Side-chain variants of a nanobody against an AB hydrolase-1 domain-containing protein

Target sequence: MLFKTSDNVEINYQLTGKGKIIVLVNGFGAYQEIWSAQVPFLNKLEYQVLTYDHRNMGKSQRTEKGHTIERLTQDLNELTSFLKIKQAIFIGHSMGASIIFCLMKNNPKLVKQTLLIDQSPKMLNDENWKYGFMDYTKENYLKKCQERPRVHETYNGLNNNVYAKLMKAKKANPFNRKDNVDLLENHMSLDWRKVLETTTIPTTFFVAKESPYYREGYEKNLKQKNSRINSFIMSPTGHVIMAEIPQQFNIKLKDILK

Starting nanobody sequence: QVQLVESGGGLVQAGGSLRLSCAASGFTDSIYITNWFRRAPGKEREFVAGITGRRDKTFYTDSVQGRFTISRDHAKNTVSLQMNSLRPEDTAVYYCAALSDSILDSDFYWGQGTRVTVSA

Co-folded model of the target and the binder:
Amino acid sequence: MLFKTSDNVEINYQLTGKGKIIVLVNGFGAYQEIWSAQVPFLNKLEYQVLTYDHRNMGKSQRTEKGHTIERLTQDLNELTSFLKIKQAIFIGHSMGASIIFCLMKNNPKLVKQTLLIDQSPKMLNDENWKYGFMDYTKENYLKKCQERPRVHETYNGLNNNVYAKLMKAKKANPFNRKDNVDLLENHMSLDWRKVLETTTIPTTFFVAKESPYYREGYEKNLKQKNSRINSFIMSPTGHVIMAEIPQQFNIKLKDILK
Amino acid sequence: QVQLVESGGGLVQAGGSLRLSCAASGFTDSIYITNWFRRAPGKEREFVAGITGRRDKTFYTDSVQGRFTISRDHAKNTVSLQMNSLRPEDTAVYYCAALSDSILDSDFYWGQGTRVTVSA
């Protein structure tokens, strides 16, 4: 299904099932298919599930416009408004979690509850913050973003069915990282700690024990400043928790959504 | 520059076996995922099998499960596809394709393909 944004960008989305609405928000370079273990599971729990591909990714239009978290957040605002969604549960992975942080700032009434998968609220490390993305700092991140990290993103690979669907999606709609480095740089530069420290929205972090990108501890830092923050450390898993260990993730997700 | 070279294709009778090989060069490190895709006459490329760069976890499409085995030789930097109990519908050009193990923000590097023909 297609939706056109206010700046004339076509966004591919899927809306399946019936009931209360859950919105699944992709990370950088990802595809809607990354959620293929969650969509049917949530539909069976009587949730209506919205997935979509960000601009310049997946089945959505390639464009030089709006390579910022703020624009990607506005795309989500416009999509939910187009679909007449007044409030929803938001689940975001990586950059998708940062889009939700931005949404919590800009349109908090839309967000009933949020679940955030392997994303620190501040990606640039400094003398007082060691929970950022790898070894990236304000001084080095522009250079480091030019090349993809040399890490194993997953611990033991993805679930077999998710893997097959993702490979099909990537073959059909290749991701061009070079055309999106500016988005990555914008994403890296933002600090969402104040939003999370003050939010009244029920918020849960899923922390990947074996993430190559973030070490655990940011979730405890946030909890100390806002008692509404909850977290679960998931293991064994790398960055893509919901696709690496979907059964364990889905069980925990069901429990949280009650 | 990343290069992938497939070998081992050919003509085989139904019920027979072939072993395909994919040699990779030009990666700056050994952390990559290797897949096999195939294109049957008049059809689109389809996923066949994959192997991760870490711990060699394997993945198969349903139609080849139990008949095909993907494996990696780390010393030779090669990935092989052992194809057993071949059927006429396995006739295709088989392509090796590689990704960085930063799977979400990477794109495929493709080989040139190797032809497999399975006669009745």

The target was an AB hydrolase-1 domain-containing protein. Its site combined a loop from Arg148 to Asn159, a helical face bearing Tyr163, Met167, Lys170 and Lys171, and a patch formed by Phe28, Phe175 and Arg177. The nanobody's CDR1 and CDR2 lay mainly along the loop, its framework rested on the helical face, and CDR3 reached all three regions. All structures and outcomes here were computed rather than measured. Each variant was built on and compared with the incumbent, the best design up to that point.

The first variant carried S106R. In CDR3, Ser106 lay against target Arg148 and hydrogen-bonded through its backbone to Lys170. The mutation was predicted to be severely damaging. No reliable pose emerged, but a long cationic side chain may have been crowded and repelled between these positive target residues.

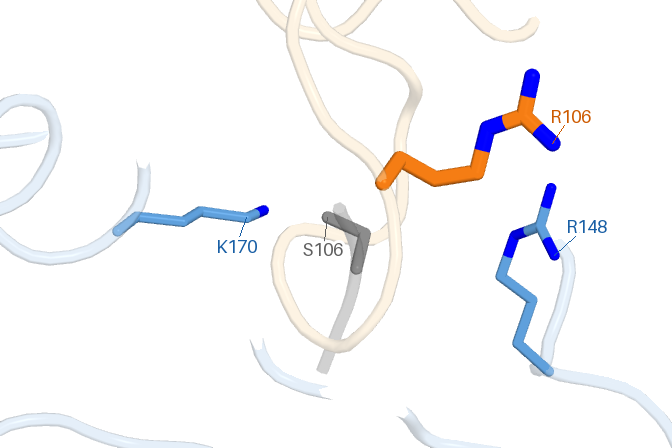
S106R beside target Arg148 and Lys170, with the old side chain in gray, the new one in orange and target residues in blue. Here and below, any dashes link polar atoms that lie close in one sampled model; the text follows the consensus of the predictions, so the two can differ.

K57R altered CDR2, where Lys57 donated a hydrogen bond to the backbone of target Leu158. This variant ranked far worse than the start and could not be placed with confidence. Since the charge was preserved, shape may have mattered: arginine's broad guanidinium group need not fit where lysine's compact amine does.

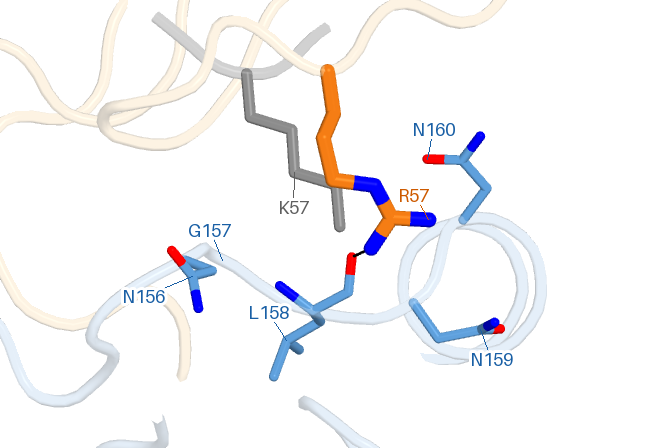
K57R with the target segment from Asn156 to Asn160.

F59M replaced a CDR2 ring that rested against target Leu158, Asn160 and Tyr163. It was expected to reduce affinity. The bound arrangement was uncertain, although flexible methionine plausibly made a poor substitute for a flat, rigid aromatic surface.

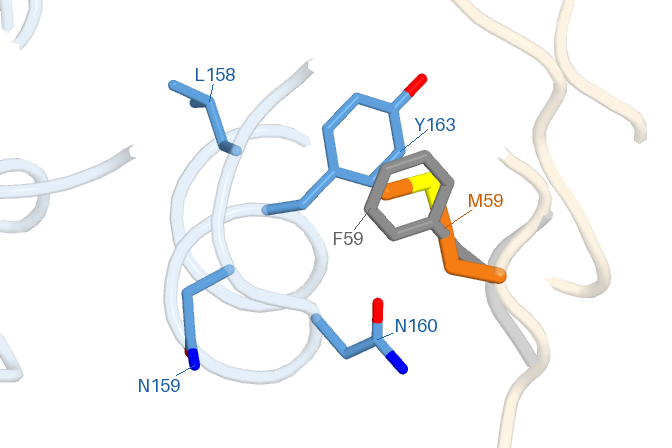
F59M near target Leu158, Asn160 and Tyr163.

D107W changed a CDR3 aspartate that only grazed target Arg148, Pro174 and Phe175. The variant ranked worse, so the starting design remained the incumbent. With no dependable pose, there were no contacts to explain the result.

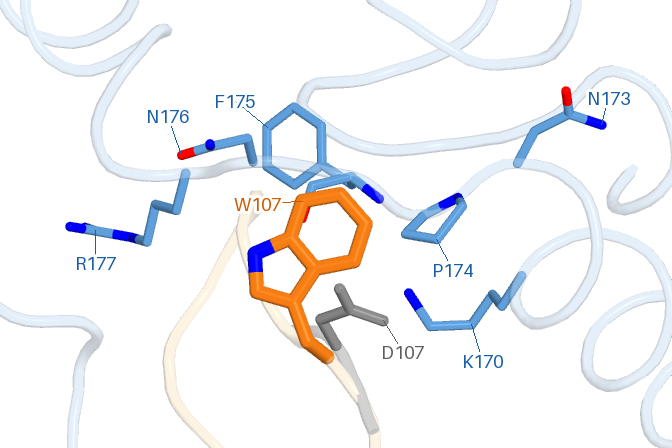
D107W laid onto the earlier design's pose, near target Lys170, Pro174, Phe175 and Arg177.

The next variant combined T52S+D105T. In CDR2, Thr52 brushed target Gly157. In CDR3, Asp105 sat against target Phe28 and Phe175, with a salt bridge to Arg177 and a backbone hydrogen bond to Arg148. The pair was predicted to be advantageous, and both mutations were carried forward.

Binder Ser52 lightly touched target Gly157 and Tyr163, while Thr105 kept the aromatic packing without those polar links. Binder Asp101 traded a hydrogen bond to target His152 for a salt bridge with Arg148, and binder Ser102 gained a hydrogen bond to target Glu153. Binder Asp29 lost its salt bridge to target Arg150. Neutral threonine may have suited the phenylalanines better than a carboxylate, but this variant alone could not separate the two mutations.

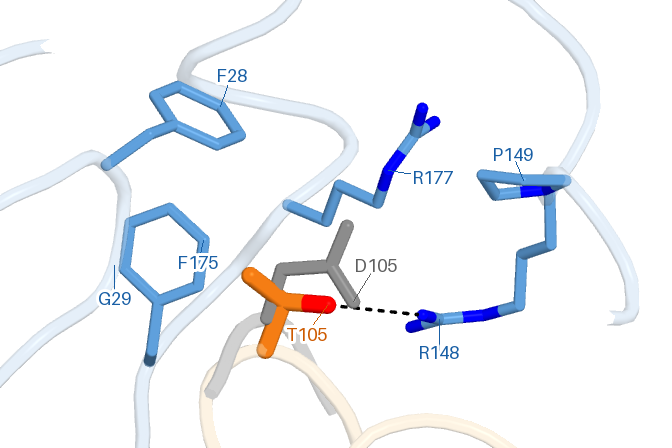
D105T among target Phe28, Arg148, Phe175 and Arg177.

Y32W exchanged aromatic residues in CDR1. Tyr32 leaned on target His152 and hydrogen-bonded to Thr154, including its backbone. The variant was expected to be a stronger binder and became the incumbent. Trp32 gave up the bonds to target Thr154 but both packed against and hydrogen-bonded to His152, while binder Ile103 lost its packing with target Leu166. The larger indole may have matched the histidine well enough to outweigh these losses.

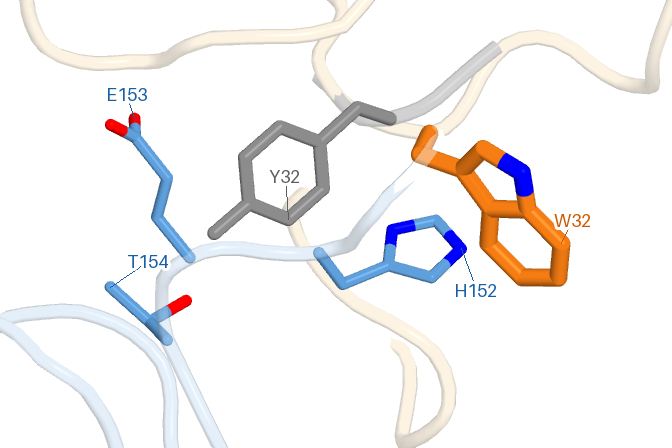
Y32W beside target His152, Glu153 and Thr154.

T28W+F59Q paired a mutation at binder Thr28, which skimmed target Arg150, with one at Phe59, then packed against target Asn160 and Tyr163. The combination was predicted to destabilize the complex. Trp28 spread over target Arg150, Val151 and His152, and Gln59 kept the old ring's neighbors, but binder Ile103 lost a backbone hydrogen bond to target Glu153. Taken with F59M, this suggested a preference for an aromatic ring at position 59, though Trp28 could also have been responsible.

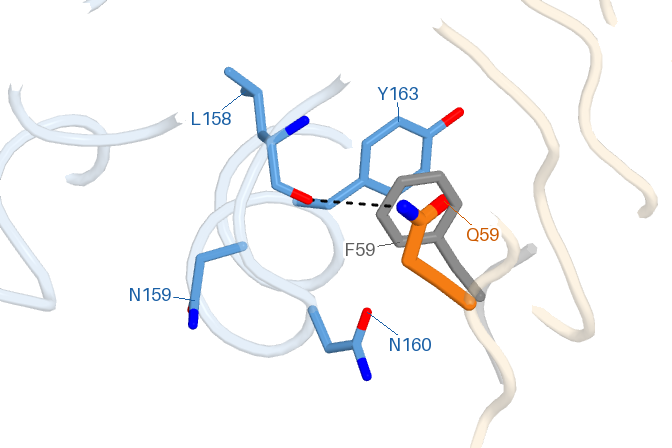
F59Q near target Leu158, Asn160 and Tyr163.

D107W was then tried on the current incumbent, in which Asp107 made only glancing contact with target Pro174 and Phe175. It was expected to reduce affinity sharply, and again no trustworthy pose resulted. Perhaps the small, charged aspartate supported the conformation of CDR3, since a residue with little target contact is not necessarily free to change.

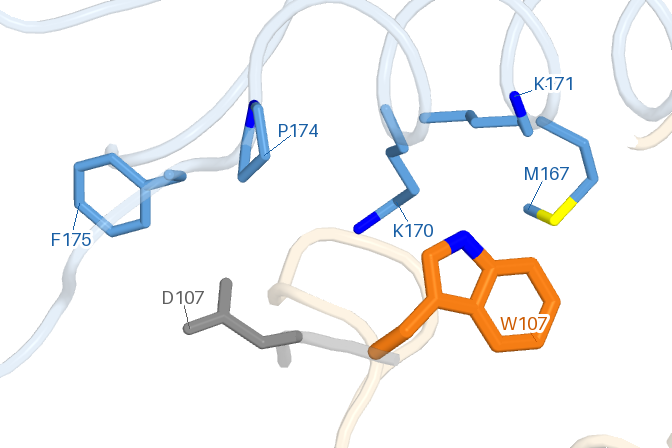
D107W with target Lys170, Lys171, Pro174 and Phe175.

I51Y+L99S involved Ile51 in CDR2, at the fringe of target Tyr163, and Leu99 in CDR3, which lay against target Met167 and Lys170. This variant ranked far worse. Neither new residue held a steady target contact. Binder Asn35 and Phe47 also lost their packing with target Met167, as did binder Phe37 with target Lys171. Removing leucine's nonpolar bulk may have loosened the fit along the helix, although the tyrosine could have contributed.

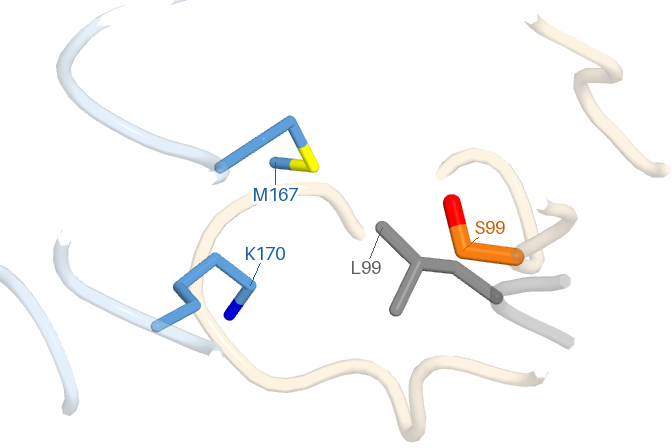
L99S opposite target Met167 and Lys170.

I33P changed a CDR1 residue that scarcely reached target Tyr163. It was predicted to be highly damaging. Pro33 kept that faint contact, while binder Asn35 lost its packing against target Met167. So small a change explained little, and the cost may instead have come from proline's restricted backbone and missing amide hydrogen.

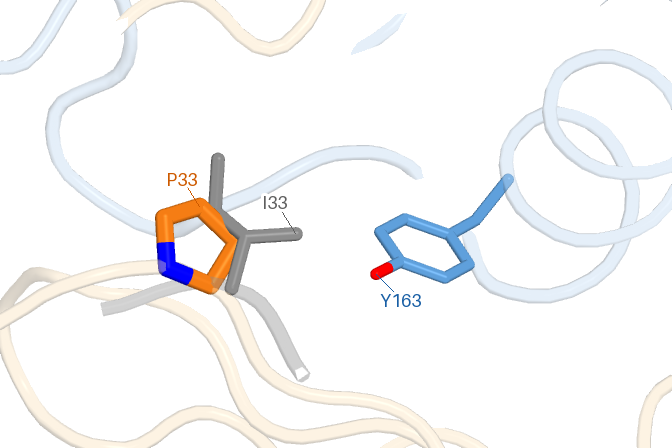
I33P near target Tyr163.

T105D restored the starting aspartate where binder Thr105 nestled against target Phe28 and Phe175. The variant was expected to be a much weaker binder. Asp105 kept the packing and formed salt bridges with target Arg148 and Arg177, but binder Asp101 lost its own packing and salt bridge with Arg148, instead contacting target Arg150, Val151 and Glu153. This single reversal showed that threonine itself was favored in this background. The new salt bridges probably failed to repay the cost of stripping water from a carboxylate beside aromatic rings and displacing Asp101.

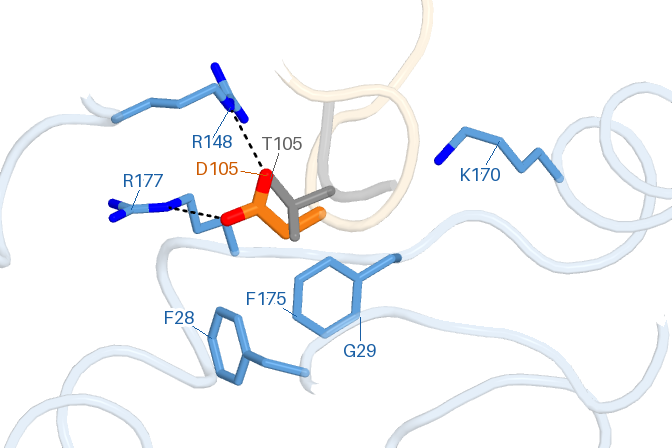
T105D among target Phe28, Arg148, Phe175 and Arg177.

T34M lengthened a CDR1 side chain that had only marginal contact with target Tyr163. It was predicted to stabilize the complex greatly and joined the incumbent. Met34 itself remained just as peripheral. However, binder Asp29 regained its salt bridge to target Arg150, and binder Ile31 packed against target Arg150 and Val151. Binder Asn35 lost packing with target Tyr163 and Met167, and binder Ile103 lost its backbone bond to target Glu153. The benefit was probably indirect, with methionine perhaps filling space within the nanobody and repositioning CDR1.

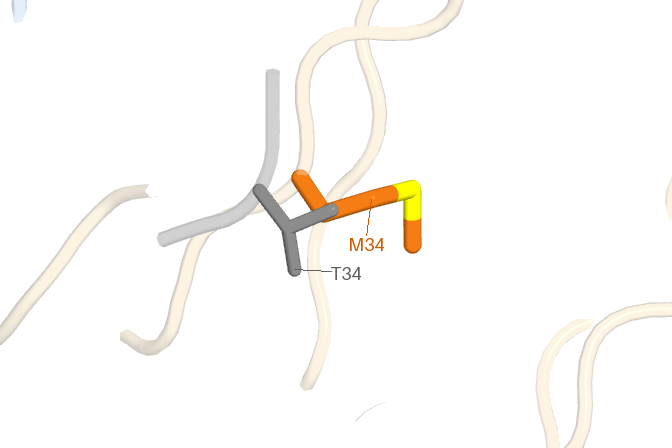
T34M, with no target residue close enough to be drawn.

N35S+R55Y altered Asn35 in CDR1, which hydrogen-bonded to target Tyr163, and Arg55 in CDR2, which by then only brushed target Asn156. The pair was predicted to destabilize the complex severely, and no convincing pose was obtained. Serine may have been too short to preserve the hydrogen bond, but its effect could not be separated from that of replacing the arginine.

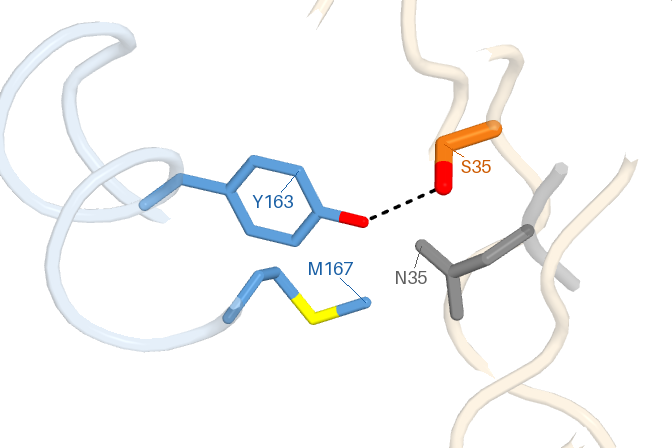
N35S beside target Tyr163 and Met167.

T105W+D107I placed two hydrophobic residues in CDR3. Thr105 packed against target Phe28 and Phe175 and now hydrogen-bonded to Arg148 through both backbone and side chain, while Asp107 grazed target Pro174 and Phe175. The variant ranked far worse. Trp105 lay against target Phe28 and Pro149 without the bonds to Arg148, and Ile107 hardly met Phe175. Binder Arg54 and Leu104 lost packing with target His152 and Leu166, respectively. The indole may have been too bulky, although every variant that removed Asp107 had fared poorly.

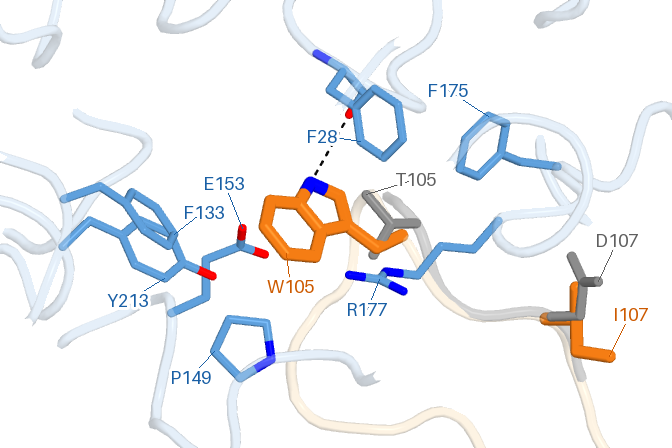
T105W+D107I with target Phe28, Pro149, Phe175 and Arg177.

The best design overall carried Y32W+T34M+T52S+D105T. It ranked far better than the start, and its interface was predicted with confidence.

Final nanobody sequence: QVQLVESGGGLVQAGGSLRLSCAASGFTDSIWIMNWFRRAPGKEREFVAGISGRRDKTFYTDSVQGRFTISRDHAKNTVSLQMNSLRPEDTAVYYCAALSDSILTSDFYWGQGTRVTVSA

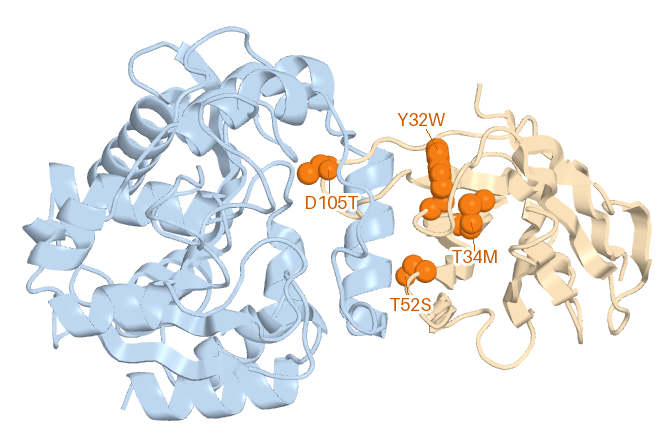
The final complex, with the target in pale blue, the binder in pale orange and side chains that differ from the start as orange spheres.

The predictions favored nonpolar and aromatic cover over the target's helical face. Binder Phe47, Phe59, Leu99, Ile103 and Phe108 supplied it around target Tyr163 and Met167, while binder Phe37, Arg45 and Trp110 met target Lys171. They also favored retaining binder Asn35 and Lys57 as hydrogen-bond partners for target Tyr163 and the Leu158 backbone. Along the target loop, the preferred design set acidic Asp29 and Asp101 against target Arg150 and Arg148, with tryptophan at binder position 32 and methionine at 34, the latter probably as internal support. Beside target Phe28 and Phe175, small, neutral threonine was preferred at position 105.

The predictions argued against aspartate at binder position 105, arginine at 57 or 106, proline at 33, bulky hydrophobic residues at 107 and loss of the ring at 59. Shrinking Leu99 or Asn35 and enlarging Thr105 also appeared best avoided, although those mutations were seen only in combination with others.